Engineer: This site, on a FadR/GntR family transcriptional regulator from Herbaspirillum, mixes greasy side chains with charged ones and stretches of loop. A binder has to cover the hydrophobic surface without stranding polar groups away from water. Ours is a helical minibinder of 63 residues.

The target sequence is: MSSGSDAPILDYLQAQILLESTIASFAARRRTDGDLRLIKDRLVLRGEWKLGRQRSEFFERDRLFHESISVASHNPPLSQIHRTFVTAERQRLRLLVDVGISPGMDFMAHNRIYSAIADQDSVEAENAVRNMFAPLLEFVATDLK

The starting binder is: DDEDEAIIQAVFSSALQKRAARKAFRWLRRQLRKLKAAGKDTPEAKEKVRSKFYSFLFWLLMN

A model of the two together, with the target as the first chain:
Amino acid sequence: MSSGSDAPILDYLQAQILLESTIASFAARRRTDGDLRLIKDRLVLRGEWKLGRQRSEFFERDRLFHESISVASHNPPLSQIHRTFVTAERQRLRLLVDVGISPGMDFMAHNRIYSAIADQDSVEAENAVRNMFAPLLEFVATDLK
Amino acid sequence: DDEDEAIIQAVFSSALQKRAARKAFRWLRRQLRKLKAAGKDTPEAKEKVRSKFYSFLFWLLMN
Repeated sequence: MSSGSDAPILDYLQAQILLESTIASFAARRRTDGDLRLIKDRLVLRGEWKLGRQRSEFFERDRLFHESISVASHNPPLSQIHRTFVTAERQRLRLLVDVGISPGMDFMAHNRIYSAIADQDSVEAENAVRNMFAPLLEFVATDLK
Repeated sequence: DDEDEAIIQAVFSSALQKRAARKAFRWLRRQLRKLKAAGKDTPEAKEKVRSKFYSFLFWLLMN
């Protein structure tokens, strides 16, 4: 976001969806069994958003889950582009939590991505990522206009 | 709303983020007013609206 300061919010979101769906597709095709085991461990560690002492750690666990998929893609140029694209200020996430604003992310959506990669189904991996973002995309594209 | 603007100034750093956050806060207030006017402001309906709003703000801050 900050590195592309003049781009519209919708363009950023669409670029993110393209990058992450493509990365998941490569991960489904190229993952090793070791990659898959790490993705599963990170999915379980991520869990669901819960009230409590682990709220700030949830965002790091979410990052680790998505990073494990990026590693499993075995496409270093794509991983590098994604890394530079999603750099964010973690400390400001705590400020949102402190004012009572919580993420609405769903375990089932993330489990669908894992399952597609486990099945080595690159089309489903792409679809799982797009479906995870679909409510947010609709909100940005239609409700905020 | 002064409270909404205080949160926006405290949390978001770029002009683009702040503009987008203001749109989202206005959208939220509009939706909650619509639910109340229609007599449909159940806790479940309000949470559905708030869930979309929260997901957007977290995404906006992360990017």

Analyst: The structures and outcomes here are all computed, so each verdict rests on a prediction and not on a measurement. Each design is compared with the running best, initially the starting binder.

Engineer: Binder I7, in helix 1, grazes target V99. If the binder carried I7L, would its predicted binding get stronger?

Analyst: No, it would stay about the same, so I7 stays. The leucine rests against target L95, probably trading one modest hydrophobic contact for another.

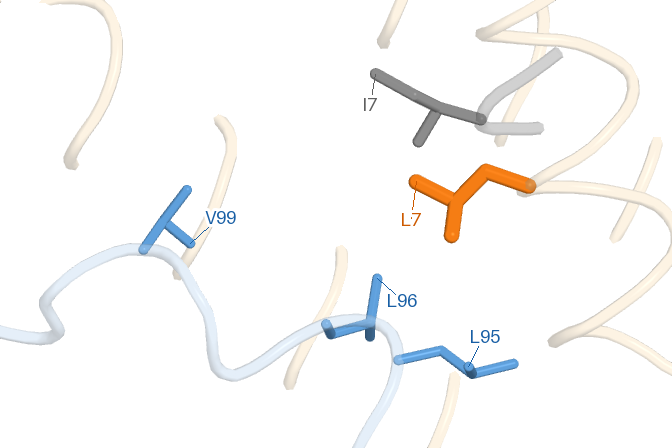
I7L near target L95, L96 and V99, with the old side chain gray, the new one orange and target residues blue. The close-ups each come from a single predicted structure, whose polar contacts are dashed; only those that persist from model to model count as bonds in the text.

Engineer: Binder F56, in helix 3, nestles among target I9, L136, F139, V140 and L144. Does F56W damage binding?

Analyst: It does; predicted binding suffers badly. The variant has no reliable placement on the target, but the larger indole plausibly overfills a pocket that suits phenylalanine.

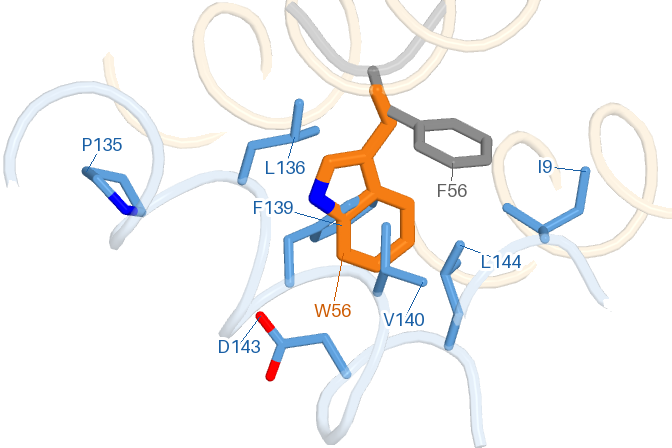
F56W laid onto the earlier design's pose, among target I9, L136, F139, V140 and L144.

Engineer: Binder L60, also in helix 3, brushes target M1 and I9. Would you expect L60Y to help engagement?

Analyst: No, it is expected to hinder it. The complex becomes uncertain, so I can only infer that a bulky ring with a polar tip fits poorly here.

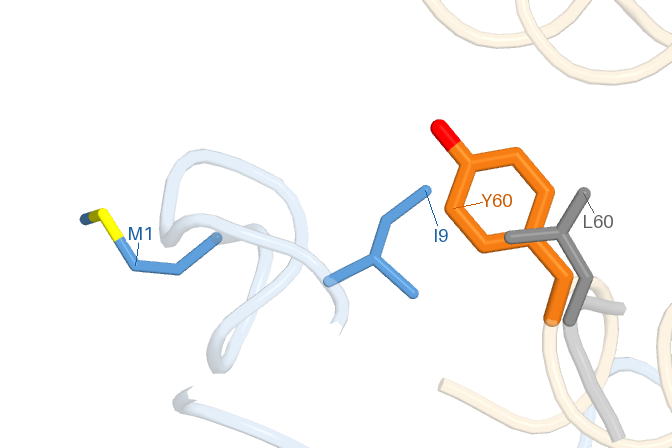
L60Y beside target M1 and I9.

Engineer: Binder K23 in helix 2 just reaches target L144, while binder K52 in helix 3 lies against target F139 and forms a salt bridge with D143. Is K23Y with K52R an improvement?

Analyst: No, a large predicted regression, with no dependable pose. Tyrosine removes a charge and arginine reshapes one, and either could be responsible.

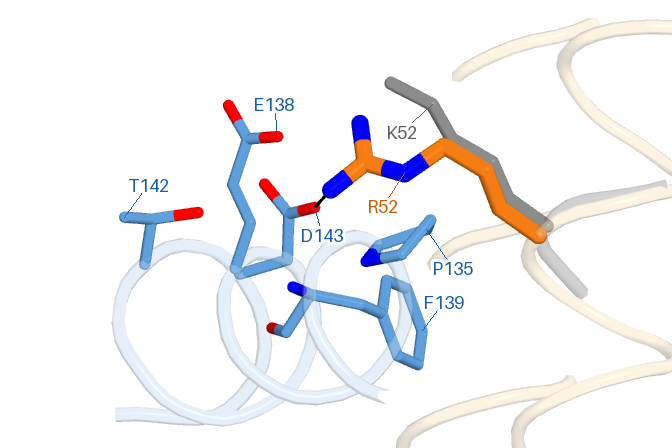
K52R near target E138, F139 and D143.

Engineer: Binder V11, in helix 1, sits against target L95 and L96. Is V11Y an upgrade?

Analyst: No, a predicted downgrade. Its contacts can't be read with confidence, though a compact valine probably fits against those leucines more easily than tyrosine.

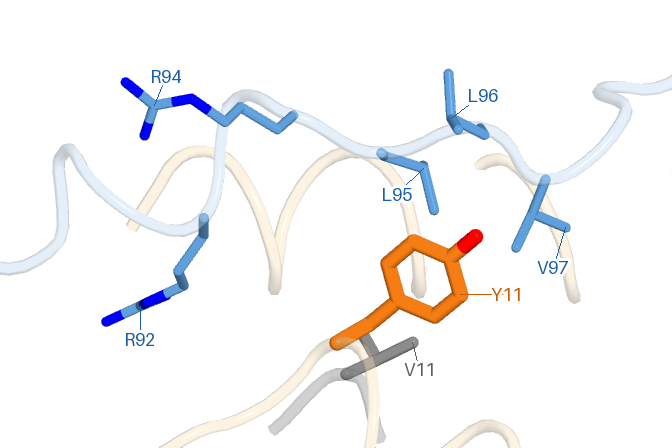
V11Y beside target R92, L95 and L96.

Engineer: Binder A24, in helix 2, lightly touches target L144. Weaker or stronger with A24P?

Analyst: Much weaker, by prediction, and without a trustworthy pose. Proline lacks the backbone hydrogen that a helix needs, so it likely distorts helix 2.

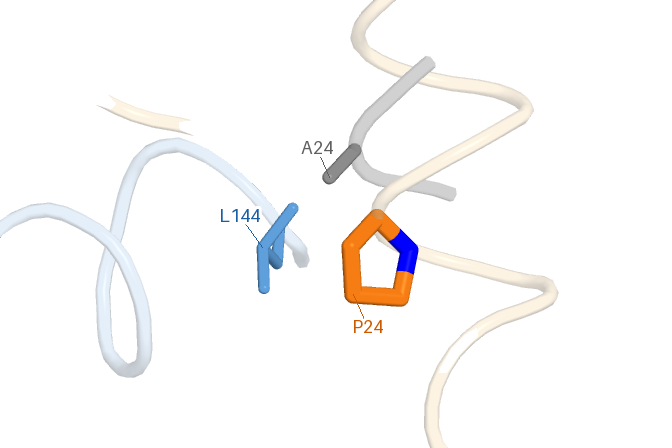
A24P next to target L144.

Engineer: Binder S13, in a loop, skims target R92. Would S13E strengthen binding?

Analyst: No, modelled binding stays about level, and the starting binder remains the running best. The glutamate forms a salt bridge with target R92 but also approaches target E89, so attraction and repulsion may cancel.

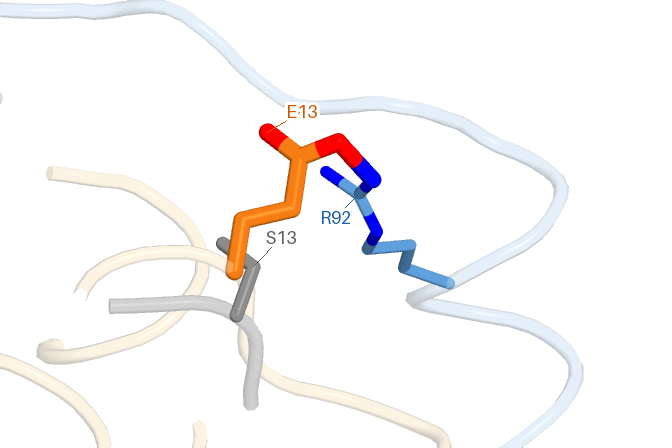
S13E beside target R92.

Engineer: Binder S55, in helix 3, makes marginal contact with target L136. Assess whether S55N damages binding.

Analyst: It doesn't; predicted binding improves, and S55N joins the running best. The asparagine still only grazes target L136, so the contacts don't explain the gain.

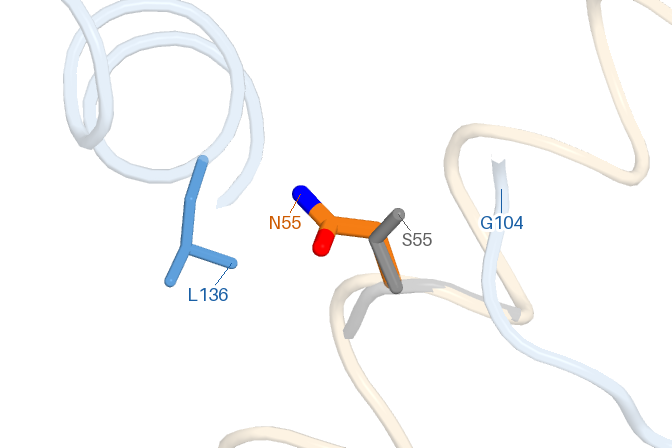
S55N near target G104 and L136.

Engineer: Binder F53, in the same helix, brushes target I101. Would you expect F53A to help?

Analyst: Yes, it is predicted to help greatly, and it is carried forward. The alanine itself only skims target F139. Elsewhere, binder A24 settles on target F139, binder F25 meets target I101, and binder N55 hydrogen-bonds to the backbone of target G104. Binder W27 loses target L144, and binder K52 loses its salt bridge to target D143. Removing the ring seems to let helices 2 and 3 reseat.

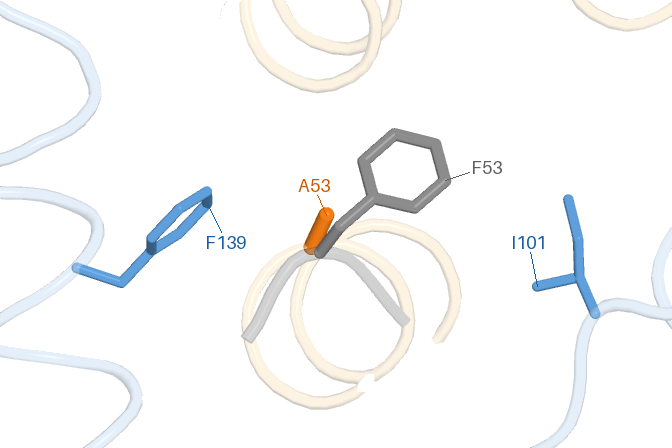
F53A with target I101 and F139.

Engineer: Binder I7 now rests on target V99, and binder L61, late in helix 3, on target R92, L93 and L96. Does I7V with L61Y represent an improvement?

Analyst: No, a large computed regression. The valine keeps its contact, and the tyrosine even adds hydrogen bonds to the target backbone at E89, R92 and L93. But binder A24, F25 and F58 lose their packing against target F139, I101 and V97, respectively. The ring may lever the binder out of position, although the two mutations aren't separated.

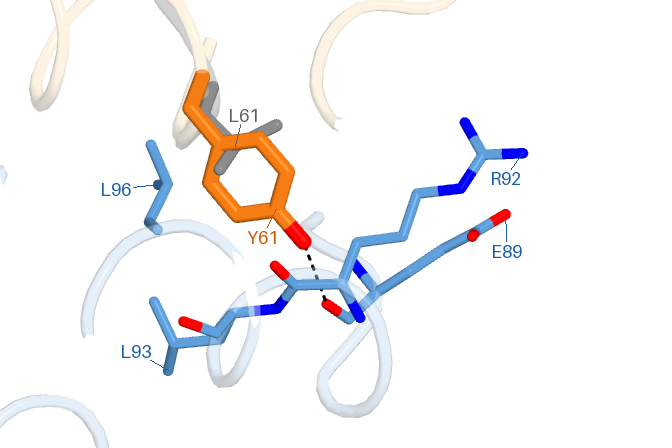
L61Y among target E89, R92, L93 and L96.

Engineer: Binder F58, in helix 3, contacts target F59, L93, L96, V97 and the loop from I101 to P103. Binder L61 still lies on target R92, L93 and L96. Is F58I with L61A an upgrade?

Analyst: Yes, a predicted upgrade, and both enter the running best. The isoleucine keeps target F59, L96, I101 and S102, while the alanine makes only glancing contacts. Binder V11 gains target R92, and binder M62 forms a backbone-to-backbone hydrogen bond with target A88. Less bulk may let the helix end approach more closely, but the credit belongs to the pair.

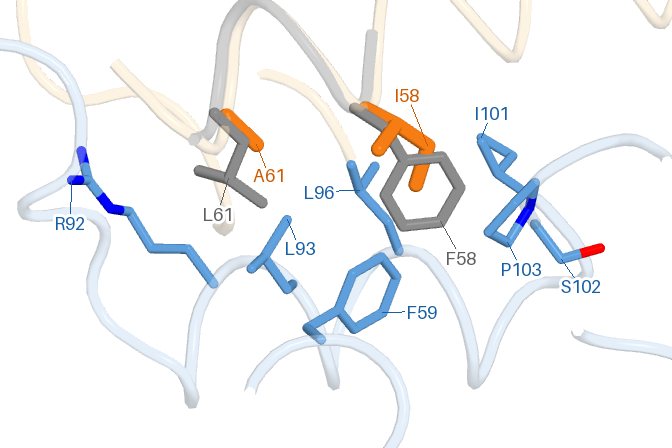
F58I and L61A near target F59, R92, L93, L96 and I101.

Engineer: Binder A61 now grazes target A88, R92, L93 and L96. Weaker or stronger with A61I?

Analyst: Weaker, in the prediction. The isoleucine presses on target R92 and L93, but binder M62 loses its backbone hydrogen bond, and binder I58 swaps target L96 for P103. That supports the idea that bulk here holds the helix away.

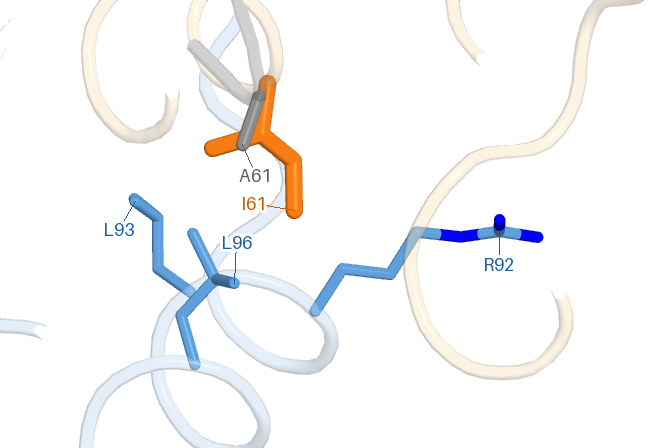
A61I beside target R92, L93 and L96.

Engineer: Binder R19, in helix 2, just reaches target D6. If the binder carried R19E, would binding get stronger?

Analyst: No, predicted binding is about the same, so R19 stays. The glutamate has no lasting target contact, while binder K23 gains a hydrogen bond to target S5. The position seems too peripheral for its charge to matter much.

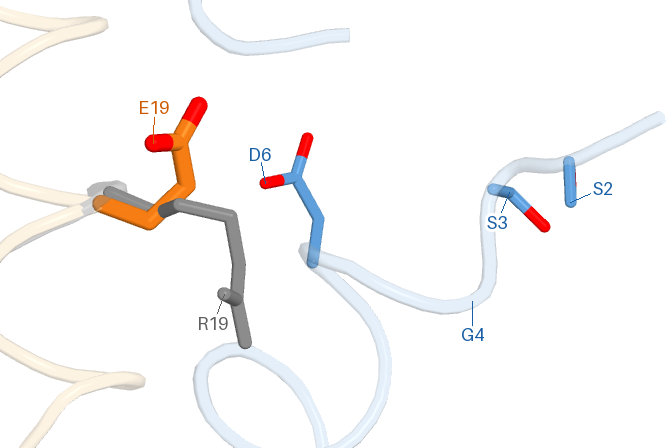
R19E near target S2, S3, G4 and D6.

Engineer: Binder A10, in helix 1, skims target L95. Does A10E damage binding?

Analyst: It doesn't; computed binding is stable, though the mutation isn't kept. The glutamate lies against target L95, and binder I58 again trades target L96 for P103, apparently for no net benefit.

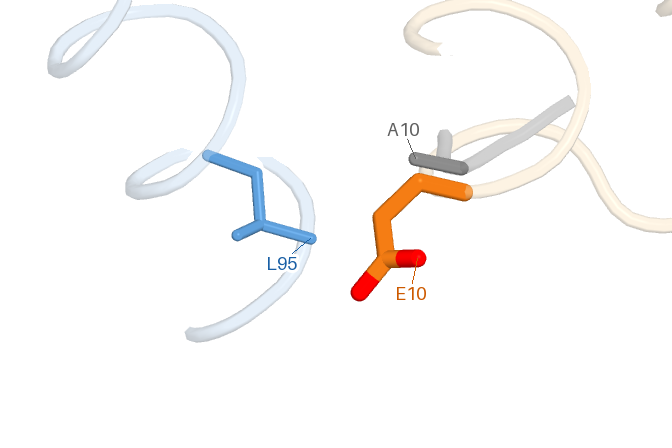
A10E next to target L95.

Engineer: Binder L57, in helix 3, leans on target I101. Would you expect L57T to help?

Analyst: No, modelled engagement seems unaffected, and L57 stays. Threonine touches both target I101 and L96, so its methyl group may supply enough hydrophobic contact.

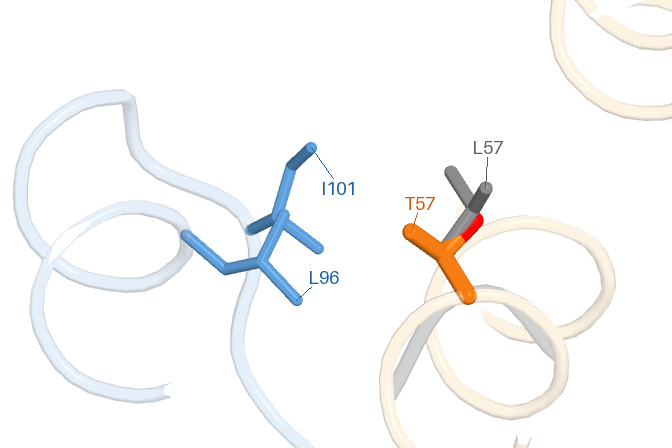
L57T with target L96 and I101.

Engineer: In helix 3, binder Y54 rests on target I101, and binder I58 on target F59, L96, I101 and S102. Is Y54L with I58T an improvement?

Analyst: No, a large predicted regression. The leucine touches target I101 and S102, while the threonine loses both, keeps F59 and L96, and gains P103. A hydroxyl in that greasy patch could be costly, but so could losing the aromatic ring.

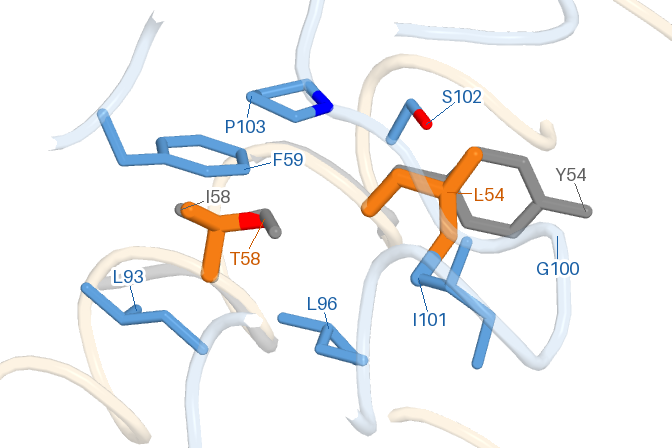
I58T and Y54L near target F59, L96, I101, S102 and P103.

Engineer: Binder A24 now lightly touches target F139 and L144, and binder A61 grazes target A88, R92, L93 and L96. Is A24E with A61L an upgrade?

Analyst: No, a steep predicted downgrade, leaving no credible pose. A charge beside hydrophobic residues and renewed bulk at binder position 61 are both plausible causes.

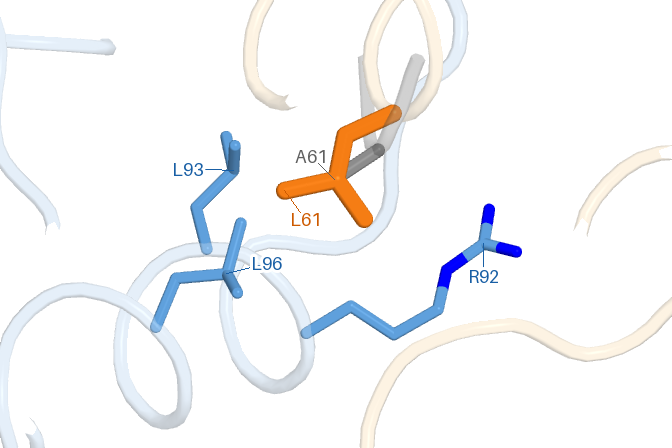
A61L laid onto the earlier design's pose, beside target R92, L93 and L96.

Engineer: Binder K36 and A38, in helix 2, have no persistent contact with the target. Weaker or stronger with K36E and A38S?

Analyst: Neither, by prediction, so the running best is unchanged. The new residues also stay off the interface, which probably explains the indifference.

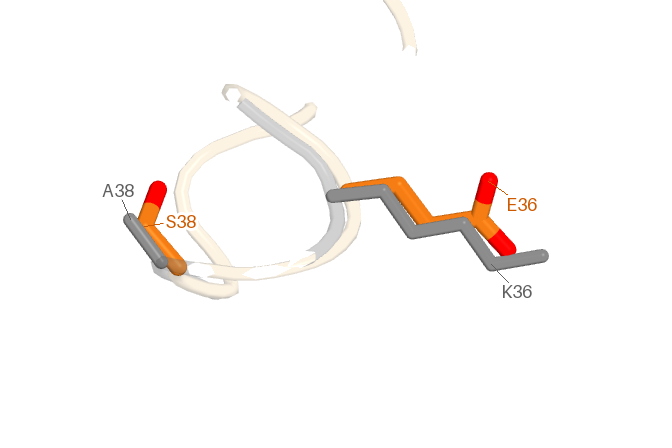
K36E and A38S, with no target residue close enough to draw.

Engineer: Binder R19 brushes target D6, and binder Y54 lies on target I101. Would R19M with Y54F strengthen binding?

Analyst: No, predicted binding stays about the same, and neither is kept. The methionine finds no steady partner, while the phenylalanine retains target I101, suggesting that the tyrosine hydroxyl is dispensable.

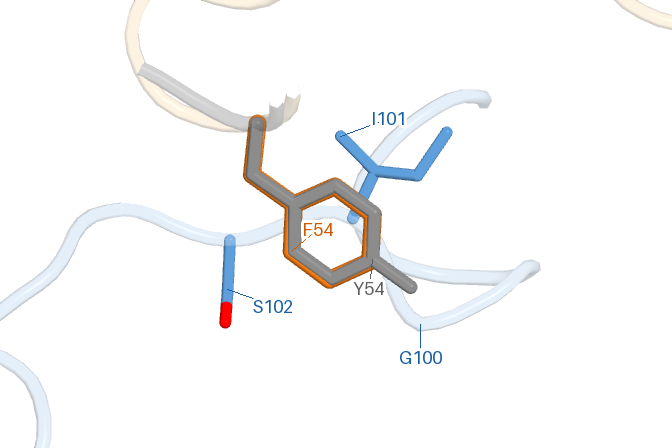
Y54F beside target G100, I101 and S102.

Engineer: Which design is best overall?

Analyst: The one carrying F53A, S55N, F58I and L61A. It is predicted to bind far better than the start, with a confidently modelled interface.

Its sequence is: DDEDEAIIQAVFSSALQKRAARKAFRWLRRQLRKLKAAGKDTPEAKEKVRSKAYNFLIWLAMN

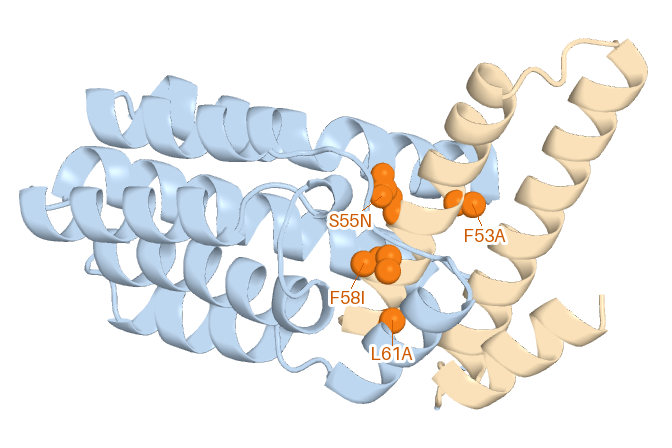
The final complex, with the target pale blue, the binder pale orange and the side chains of F53A, S55N, F58I and L61A as orange spheres.

Engineer: What does this target want from a binder?

Analyst: The predictions favor an interface centered on helix 3. Binder F56 fills the pocket of target I9, L136, F139, V140 and L144, and binder W59 lies against target I9, Y12, L13 and L136 while hydrogen-bonding to Q16. Binder F25, Y54, L57 and I58 gather around target I101, where a ring at 54 and a hydrophobic residue at 58 look safest. Binder V11 covers target L95 and L96, and binder W27 and K52 flank target F139.

They also favor asparagine at binder position 55 and alanine at 53 and 61, where small side chains seem to let their neighbors seat well. They disfavor extra bulk at binder positions 11, 56, 60 and 61, and proline at 24. Glutamate at 24, threonine at 58, leucine at 54 and the K23Y and K52R mutations are suspect, though only on evidence from pairs. Charge changes at the rim do little, and a side chain that adds contacts of its own can still lower predicted binding when contacts elsewhere are lost.